An aspartate on a strand, with arginines and a hydrophobic patch nearby, marks the site on the target, actin-depolymerizing factor 3 from a flowering plant.

Target sequence: MANAASGMAVHDDCKLKFMELKTKRTHRFIIYKIEELQKQVIVEKIGEPGQTHEDLAASLPADECRYAIFDFDFVSSEGVPRSRIFFVAWSPDTARVRSKMIYASSKDRFKRELDGIQVELQATDPTEMDLDVFKSRAN

Starting nanobody: EVQLVESGGGLVQPGRSLTLSCAASGFTIDNNFMGWYRQAPGKQRELVAAIRVVTIFYADSVKGRFTISRDNAKNSIYLQMNSLRPEDTALYYCAAIIGSIDDKDYWGQGTQVTVSS

Predicted complex (target, then binder):
Amino acid sequence: MANAASGMAVHDDCKLKFMELKTKRTHRFIIYKIEELQKQVIVEKIGEPGQTHEDLAASLPADECRYAIFDFDFVSSEGVPRSRIFFVAWSPDTARVRSKMIYASSKDRFKRELDGIQVELQATDPTEMDLDVFKSRAN
Amino acid sequence: EVQLVESGGGLVQPGRSLTLSCAASGFTIDNNFMGWYRQAPGKQRELVAAIRVVTIFYADSVKGRFTISRDNAKNSIYLQMNSLRPEDTALYYCAAIIGSIDDKDYWGQGTQVTVSS
């Protein structure tokens, strides 16, 4: 288990599930949670390939922070199908201040474990995860 | 070198079916978007269907009539075209989007589909 600079380890499943999403595309999204008592980041939930940005948003707790990876497929304005792998930092205003600080300080180290992220999205409420937001950030 | 070879076009009567095939070489289709485009005389080329893993897009005009599929072992995609109409008449192209390499679109030479009485 790798140690993060903030003292948070990264459970091996985090990289393994990300690699499955990246190379086999068998997961639509991955939700990660910091287990504060164990000082580690774990995989909390896997999204099925048929799920959407709405299912991802619905899977994020209203008052707790999470990280997520989302495999976003879209058709560009030129009519070309594209995909982008998003890293989502979910940090709602109603989350505990200490949790927001832990997630913020752990983010860059955790992202380094996930080679192949193309776009980062910061979100504090579900409207920042609407389809139009994903499309505008993807290109 | 990337190559895309279409086959299966022809002349058919309205209401009939055709299956188009596209064999890819020079890359694996596994994680790339593959698709079918068509261009009718005097019109711009348009996306008909696209597929990547389980993600599928269809043009509204073909939904329910056309089905795109893929076979990774044969490195090929297919377009099953049912209930063909005269307005489906076009030159059909296979395309590959290899974005992670150089974000470049690759095209086949096209196969003609003509639907007429």

All structures and outcomes here are predicted, not measured. Numbering is sequential along each chain, and replacements are always in the binder. Each candidate is built from and compared with the reference, the best design so far.

Is F to P at position 33, with I to Y at position 97, predicted to be neutral for binding?

Result: No, it is highly detrimental, and no reliable pose emerges. Both original residues rest against target P81 and R82. Proline may hollow out this shared surface while tyrosine crowds it.

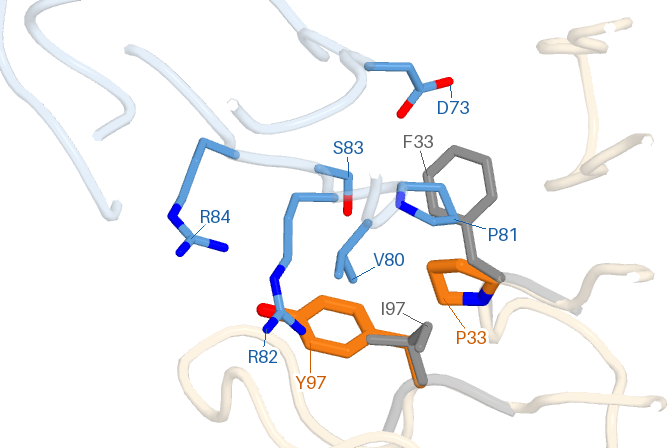
Binder P33 and Y97 are overlaid on the reference pose near target P81 and R82, with old side chains gray, new ones orange and target residues blue. Each close-up shows one of several predicted models, with close polar atoms joined by dashes; only those that persist from model to model count as bonds in the text.

If R to E at position 52 and D to E at position 103 were the only differences, would predicted binding stay the same?

Result: No, it would fall sharply, with the pose uncertain. Binder R52 forms salt bridges with target D71 and D73, which probably repel glutamate. Position 103, originally paired with target R82, keeps its charge.

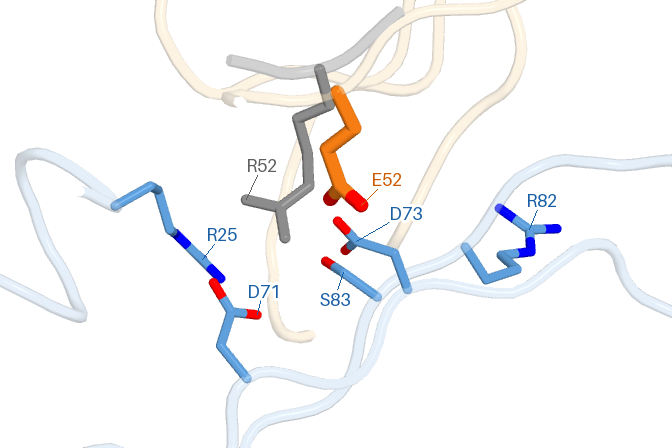
R to E at position 52 is overlaid near target D71 and D73.

With F to Q at position 33 and V to L at position 54, is modelled binding stronger or weaker?

Result: Weaker. The candidate cannot be placed confidently, but polar glutamine may poorly replace a ring lying against target D73, P81 and R82. Leucine also adds bulk where valine meets target P49.

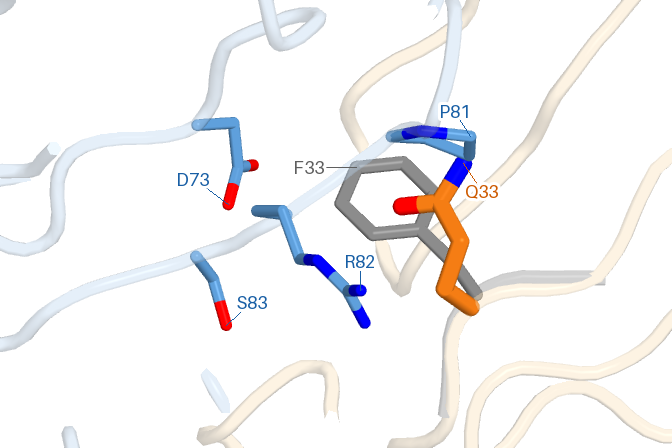
F to Q at position 33 is overlaid near target D73 and P81.

Are R to T at position 52 and T to E at position 55 deleterious to predicted binding?

Result: Yes, severely, and no dependable pose remains. Binder T55 hydrogen-bonds to target R28 and D73. Adding an acid there while removing the neighboring arginine probably leaves target D71 and D73 facing negative charge.

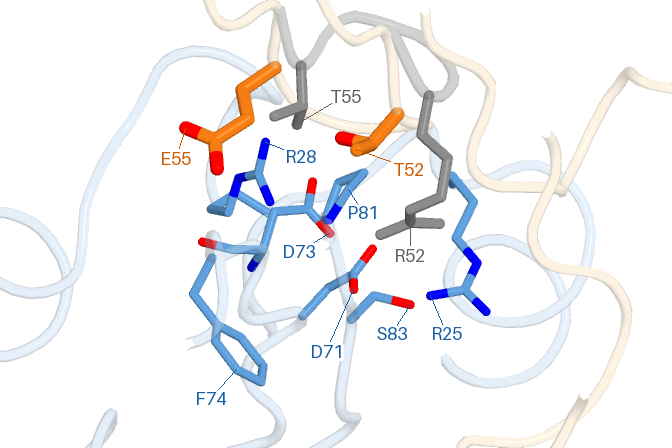
Replacements T52 and E55 are overlaid near target R28, D71 and D73.

Is N to R at position 31, with F to Y at position 57, a neutral change in the predictions?

Result: No, it is detrimental, and the pose is unresolved. Binder N31 hydrogen-bonds to the target's T23 backbone, in a basic stretch that may repel arginine. Tyrosine adds a hydroxyl to a ring lying along target D73, F74 and V75.

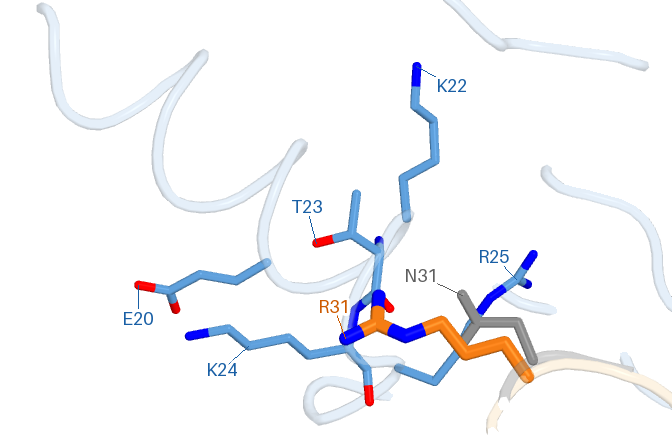
N to R at position 31 is overlaid near target T23, K24 and R25.

Given only F to H at position 33 and F to D at position 57, would computed binding hold steady?

Result: No, it would drop greatly, leaving no trustworthy pose. Both phenylalanines contact target D73 and nearby nonpolar residues. Polar replacements likely sacrifice packing, and aspartate may add repulsion.

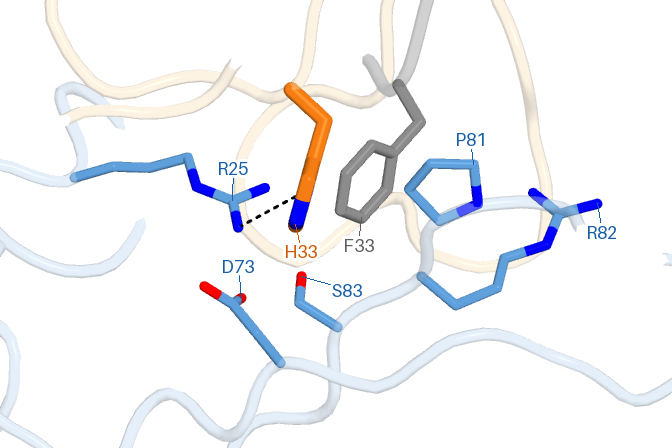
F to H at position 33 appears with target D73, P81 and R82.

With V to I at position 53 and D to Q at position 103, is predicted binding stronger or weaker?

Result: Much stronger, and this becomes the reference. Position 53 still contacts target R25, while position 103 trades its salt bridge with target R82 for a hydrogen bond to S83. Binder L47 gains target P81, although contacts with target T23, G79 and V80 disappear. The overall fit may improve, but neither replacement can be credited alone.

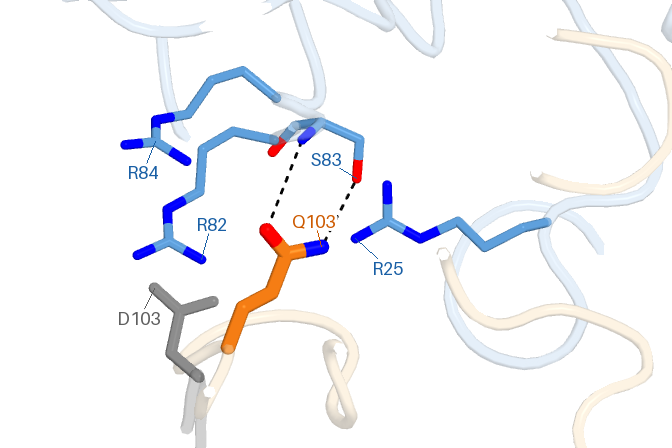
D to Q at position 103 is shown in overlay beside target R82 and S83.

Are N to E at position 31 and I to W at position 97 expected to harm binding?

Result: No, together they are about neutral, so the reference stays. Tryptophan adds packing against target V80, while glutamate loses a hydrogen bond to the target's K24 backbone. Polar links to target R82 and S83 also go, so gains and losses may cancel.

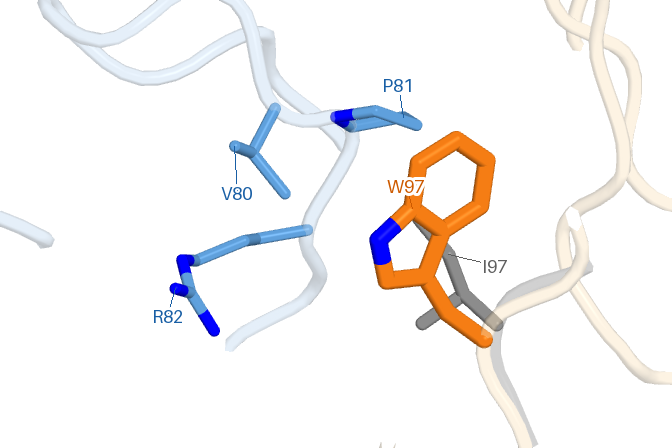
I to W at position 97 appears with target V80, P81 and R82.

Is F to Y at position 33, with D to E at position 105, neutral for modelled binding?

Result: No, it is strongly detrimental. Tyrosine keeps the ring's contacts and adds a hydrogen bond to target D73, while glutamate retains the salt bridge to target R82. Binder L47 loses target P81, but the contacts do not explain so large a decline.

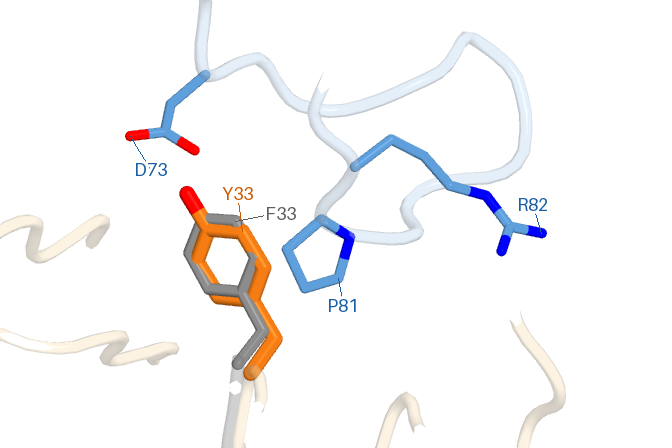
F to Y at position 33 appears with target D73, P81 and R82.

If N to D at position 31 and R to D at position 52 were the only differences, would predicted binding be unchanged?

Result: No, it would decrease steeply, with no convincing pose. An acid again replaces the positive partner of target D71 and D73, suggesting repulsion. The effect at position 31, which faces target K24, cannot be separated.

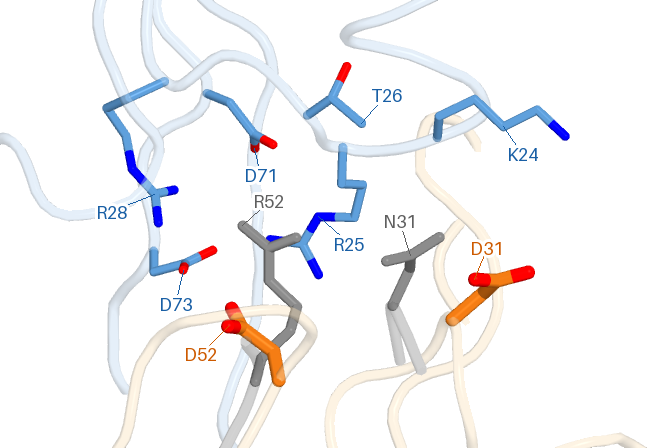
Replacements D31 and D52 appear with target K24, D71 and D73.

With R to K at position 52 and V to A at position 54, is computed binding stronger or weaker?

Result: Stronger, and both are carried forward. Lysine keeps the salt bridges to target D71 and D73 and gains a hydrogen bond to target S83, as binder Q103 loses one. Alanine still meets target P49, and its small size may be what lets binder I53 join it there.

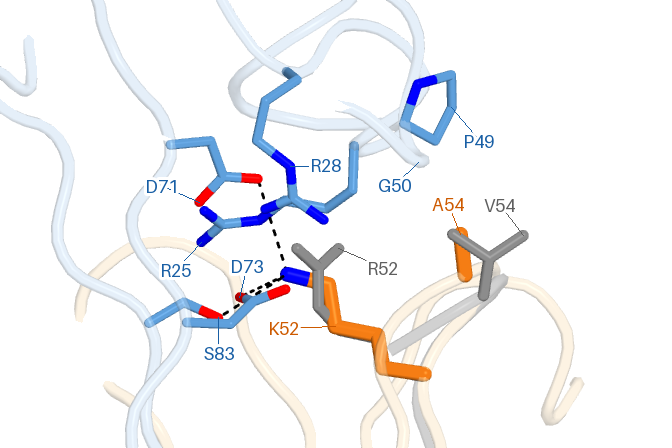
Replacements K52 and A54 appear with target P49, D71, D73 and S83.

Are F to I at position 57 and D to P at position 105 deleterious to predicted binding?

Result: Yes, very. Isoleucine retains target V75 but loses D73 and F74, and proline gives up the salt bridge to target R82. Either loss could matter.

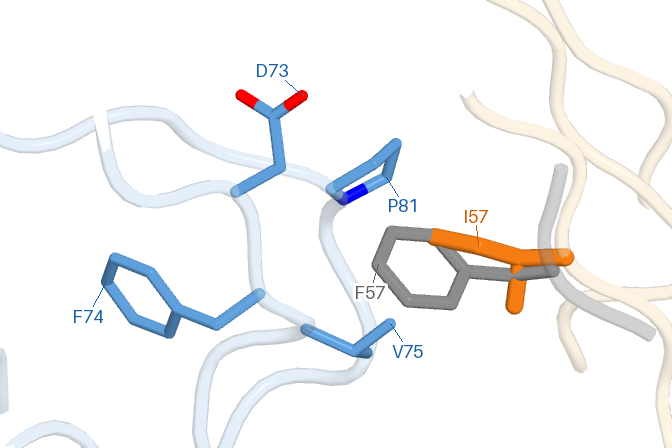
F to I at position 57 appears with target D73, F74 and V75.

Is F to I at position 57, with I to S at position 101, expected to be neutral?

Result: No, it is highly detrimental. Position 57 again reaches only target V75. Binder I101 nestles against target K22, G116 and Q118, whereas serine merely grazes Q118, so two packing surfaces shrink together.

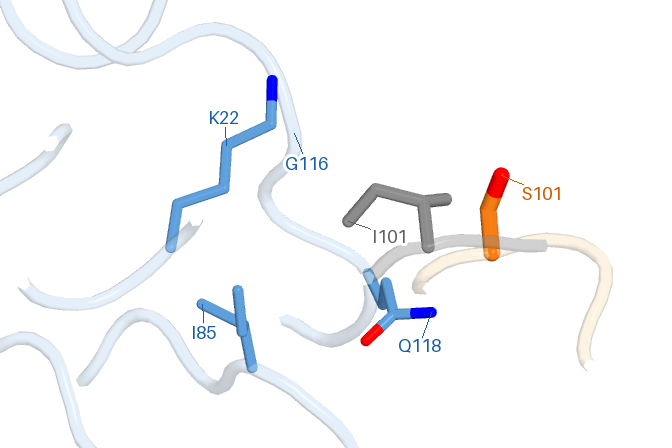
I to S at position 101 appears with target K22, G116 and Q118.

Given only F to W at position 33 and Q to D at position 103, would modelled binding remain the same?

Result: No, it would fall greatly. Tryptophan gains target F74 and a hydrogen bond to the R82 backbone, but binder A50 loses target P81 and binder K52 loses target D71, suggesting crowding. Aspartate forfeits glutamine's hydrogen bond to the target's S83 backbone.

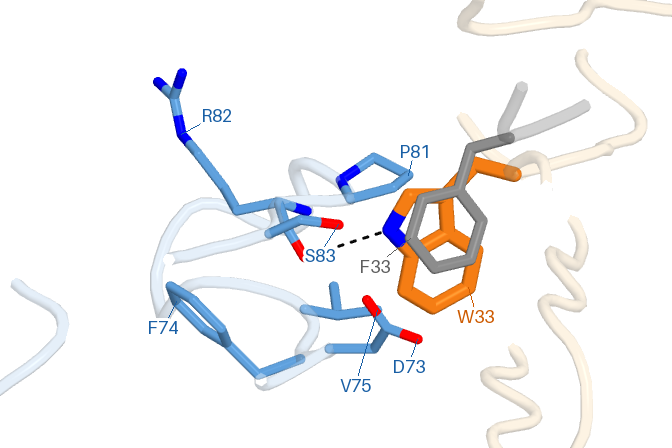
F to W at position 33 appears with target D73, F74, P81 and R82.

With N to G at position 31 and I to V at position 97, is predicted binding stronger or weaker?

Result: Stronger, making this the reference. The smaller residues only brush target K24 and P81, where their predecessors pack. However, the backbone of binder I101 gains a hydrogen bond to target Q118, and binder Q103 settles against target R82. Less bulk may let CDR3 seat better.

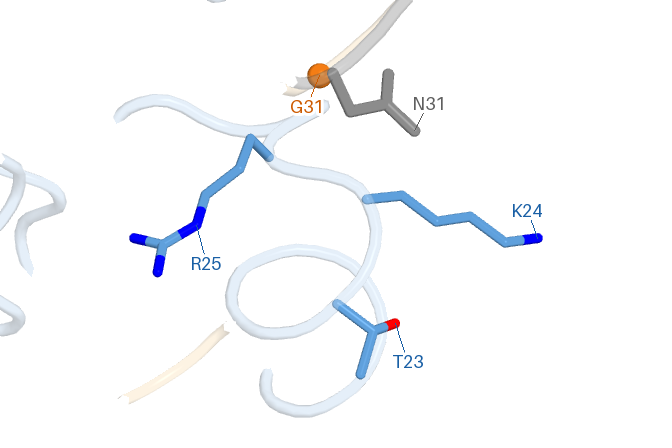
N to G at position 31 appears with target T23, K24 and R25.

Are F to L at position 33 and G to E at position 99 harmful to computed binding?

Result: Yes, severely, and the pose is in doubt. Leucine lacks the flat ring that covers target P81, and glutamate may not fit where glycine skims target R25.

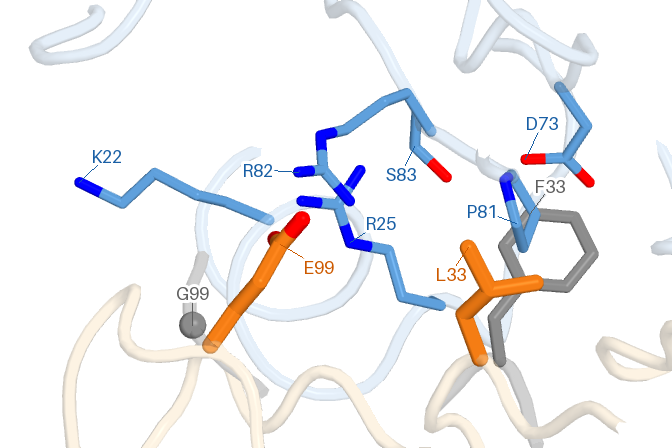
Replacements L33 and E99 are overlaid near target R25, D73 and P81.

Is F to M at position 57, with V to L at position 97, neutral for predicted binding?

Result: No, it is very detrimental. Methionine keeps target V75 but trades D73 and F74 for P81, and binder T55 loses its hydrogen bond to target R28. Leucine's packing against target V80 and P81 apparently does not compensate.

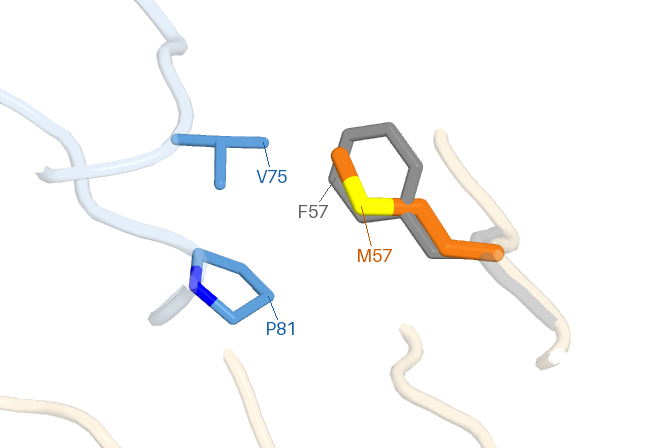
F to M at position 57 is shown in overlay beside target V75 and P81.

Are F to Y at position 33 and K to H at position 52 deleterious to modelled binding?

Result: Yes, strongly, with no credible pose. Histidine is shorter than lysine and mostly uncharged, so it probably pairs poorly with target D71 and D73. Tyrosine's hydroxyl may also be costly to bury.

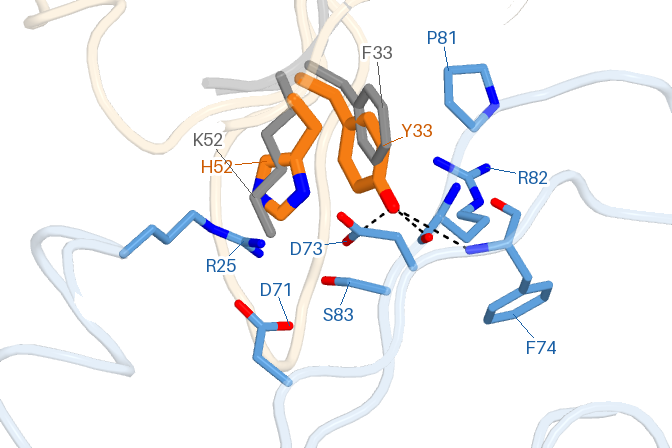
Replacements Y33 and H52 appear with target D71, D73 and P81.

The best design carries G31, K52, I53, A54, V97 and Q103, and is predicted to bind far better than the start, with a confidently modelled interface.

Final sequence: EVQLVESGGGLVQPGRSLTLSCAASGFTIDGNFMGWYRQAPGKQRELVAAIKIATIFYADSVKGRFTISRDNAKNSIYLQMNSLRPEDTALYYCAAVIGSIDQKDYWGQGTQVTVSS

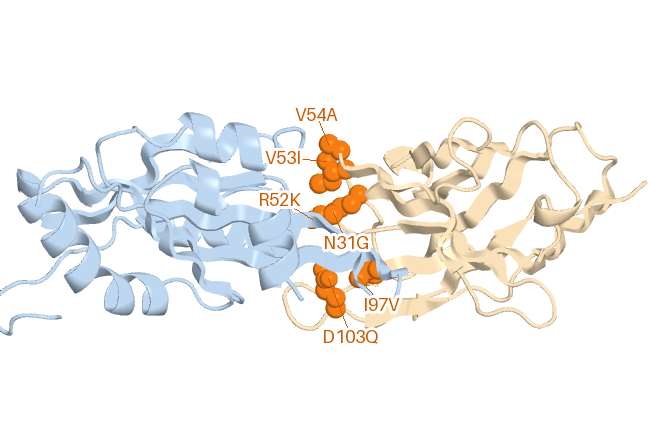
The final complex shows the target in pale blue and the binder in pale orange, with side chains that differ from the start as orange spheres.

The predictions favor a binder organized around target D73. Binder position 52 calls for a positive side chain, lysine in the best design, to pair with target D71 and D73, while binder T55 hydrogen-bonds to target R28 and D73. Phenylalanine is favored at position 33, against target P81 and R82, and at position 57, along target D73 to V75. In CDR3, the preferred arrangement has hydrophobic I101 against target K22, G116 and Q118, neutral Q103 at target S83, and acidic D105 opposite target R82. Small residues at positions 31, 54 and 97 and isoleucine at 53 complete the fit.

Because replacements come in pairs, these individual preferences are inferences. The predictions disfavor acids facing the target's aspartate pair, loss of the charge at position 52, and any tested substitute for either phenylalanine, even one that adds contacts.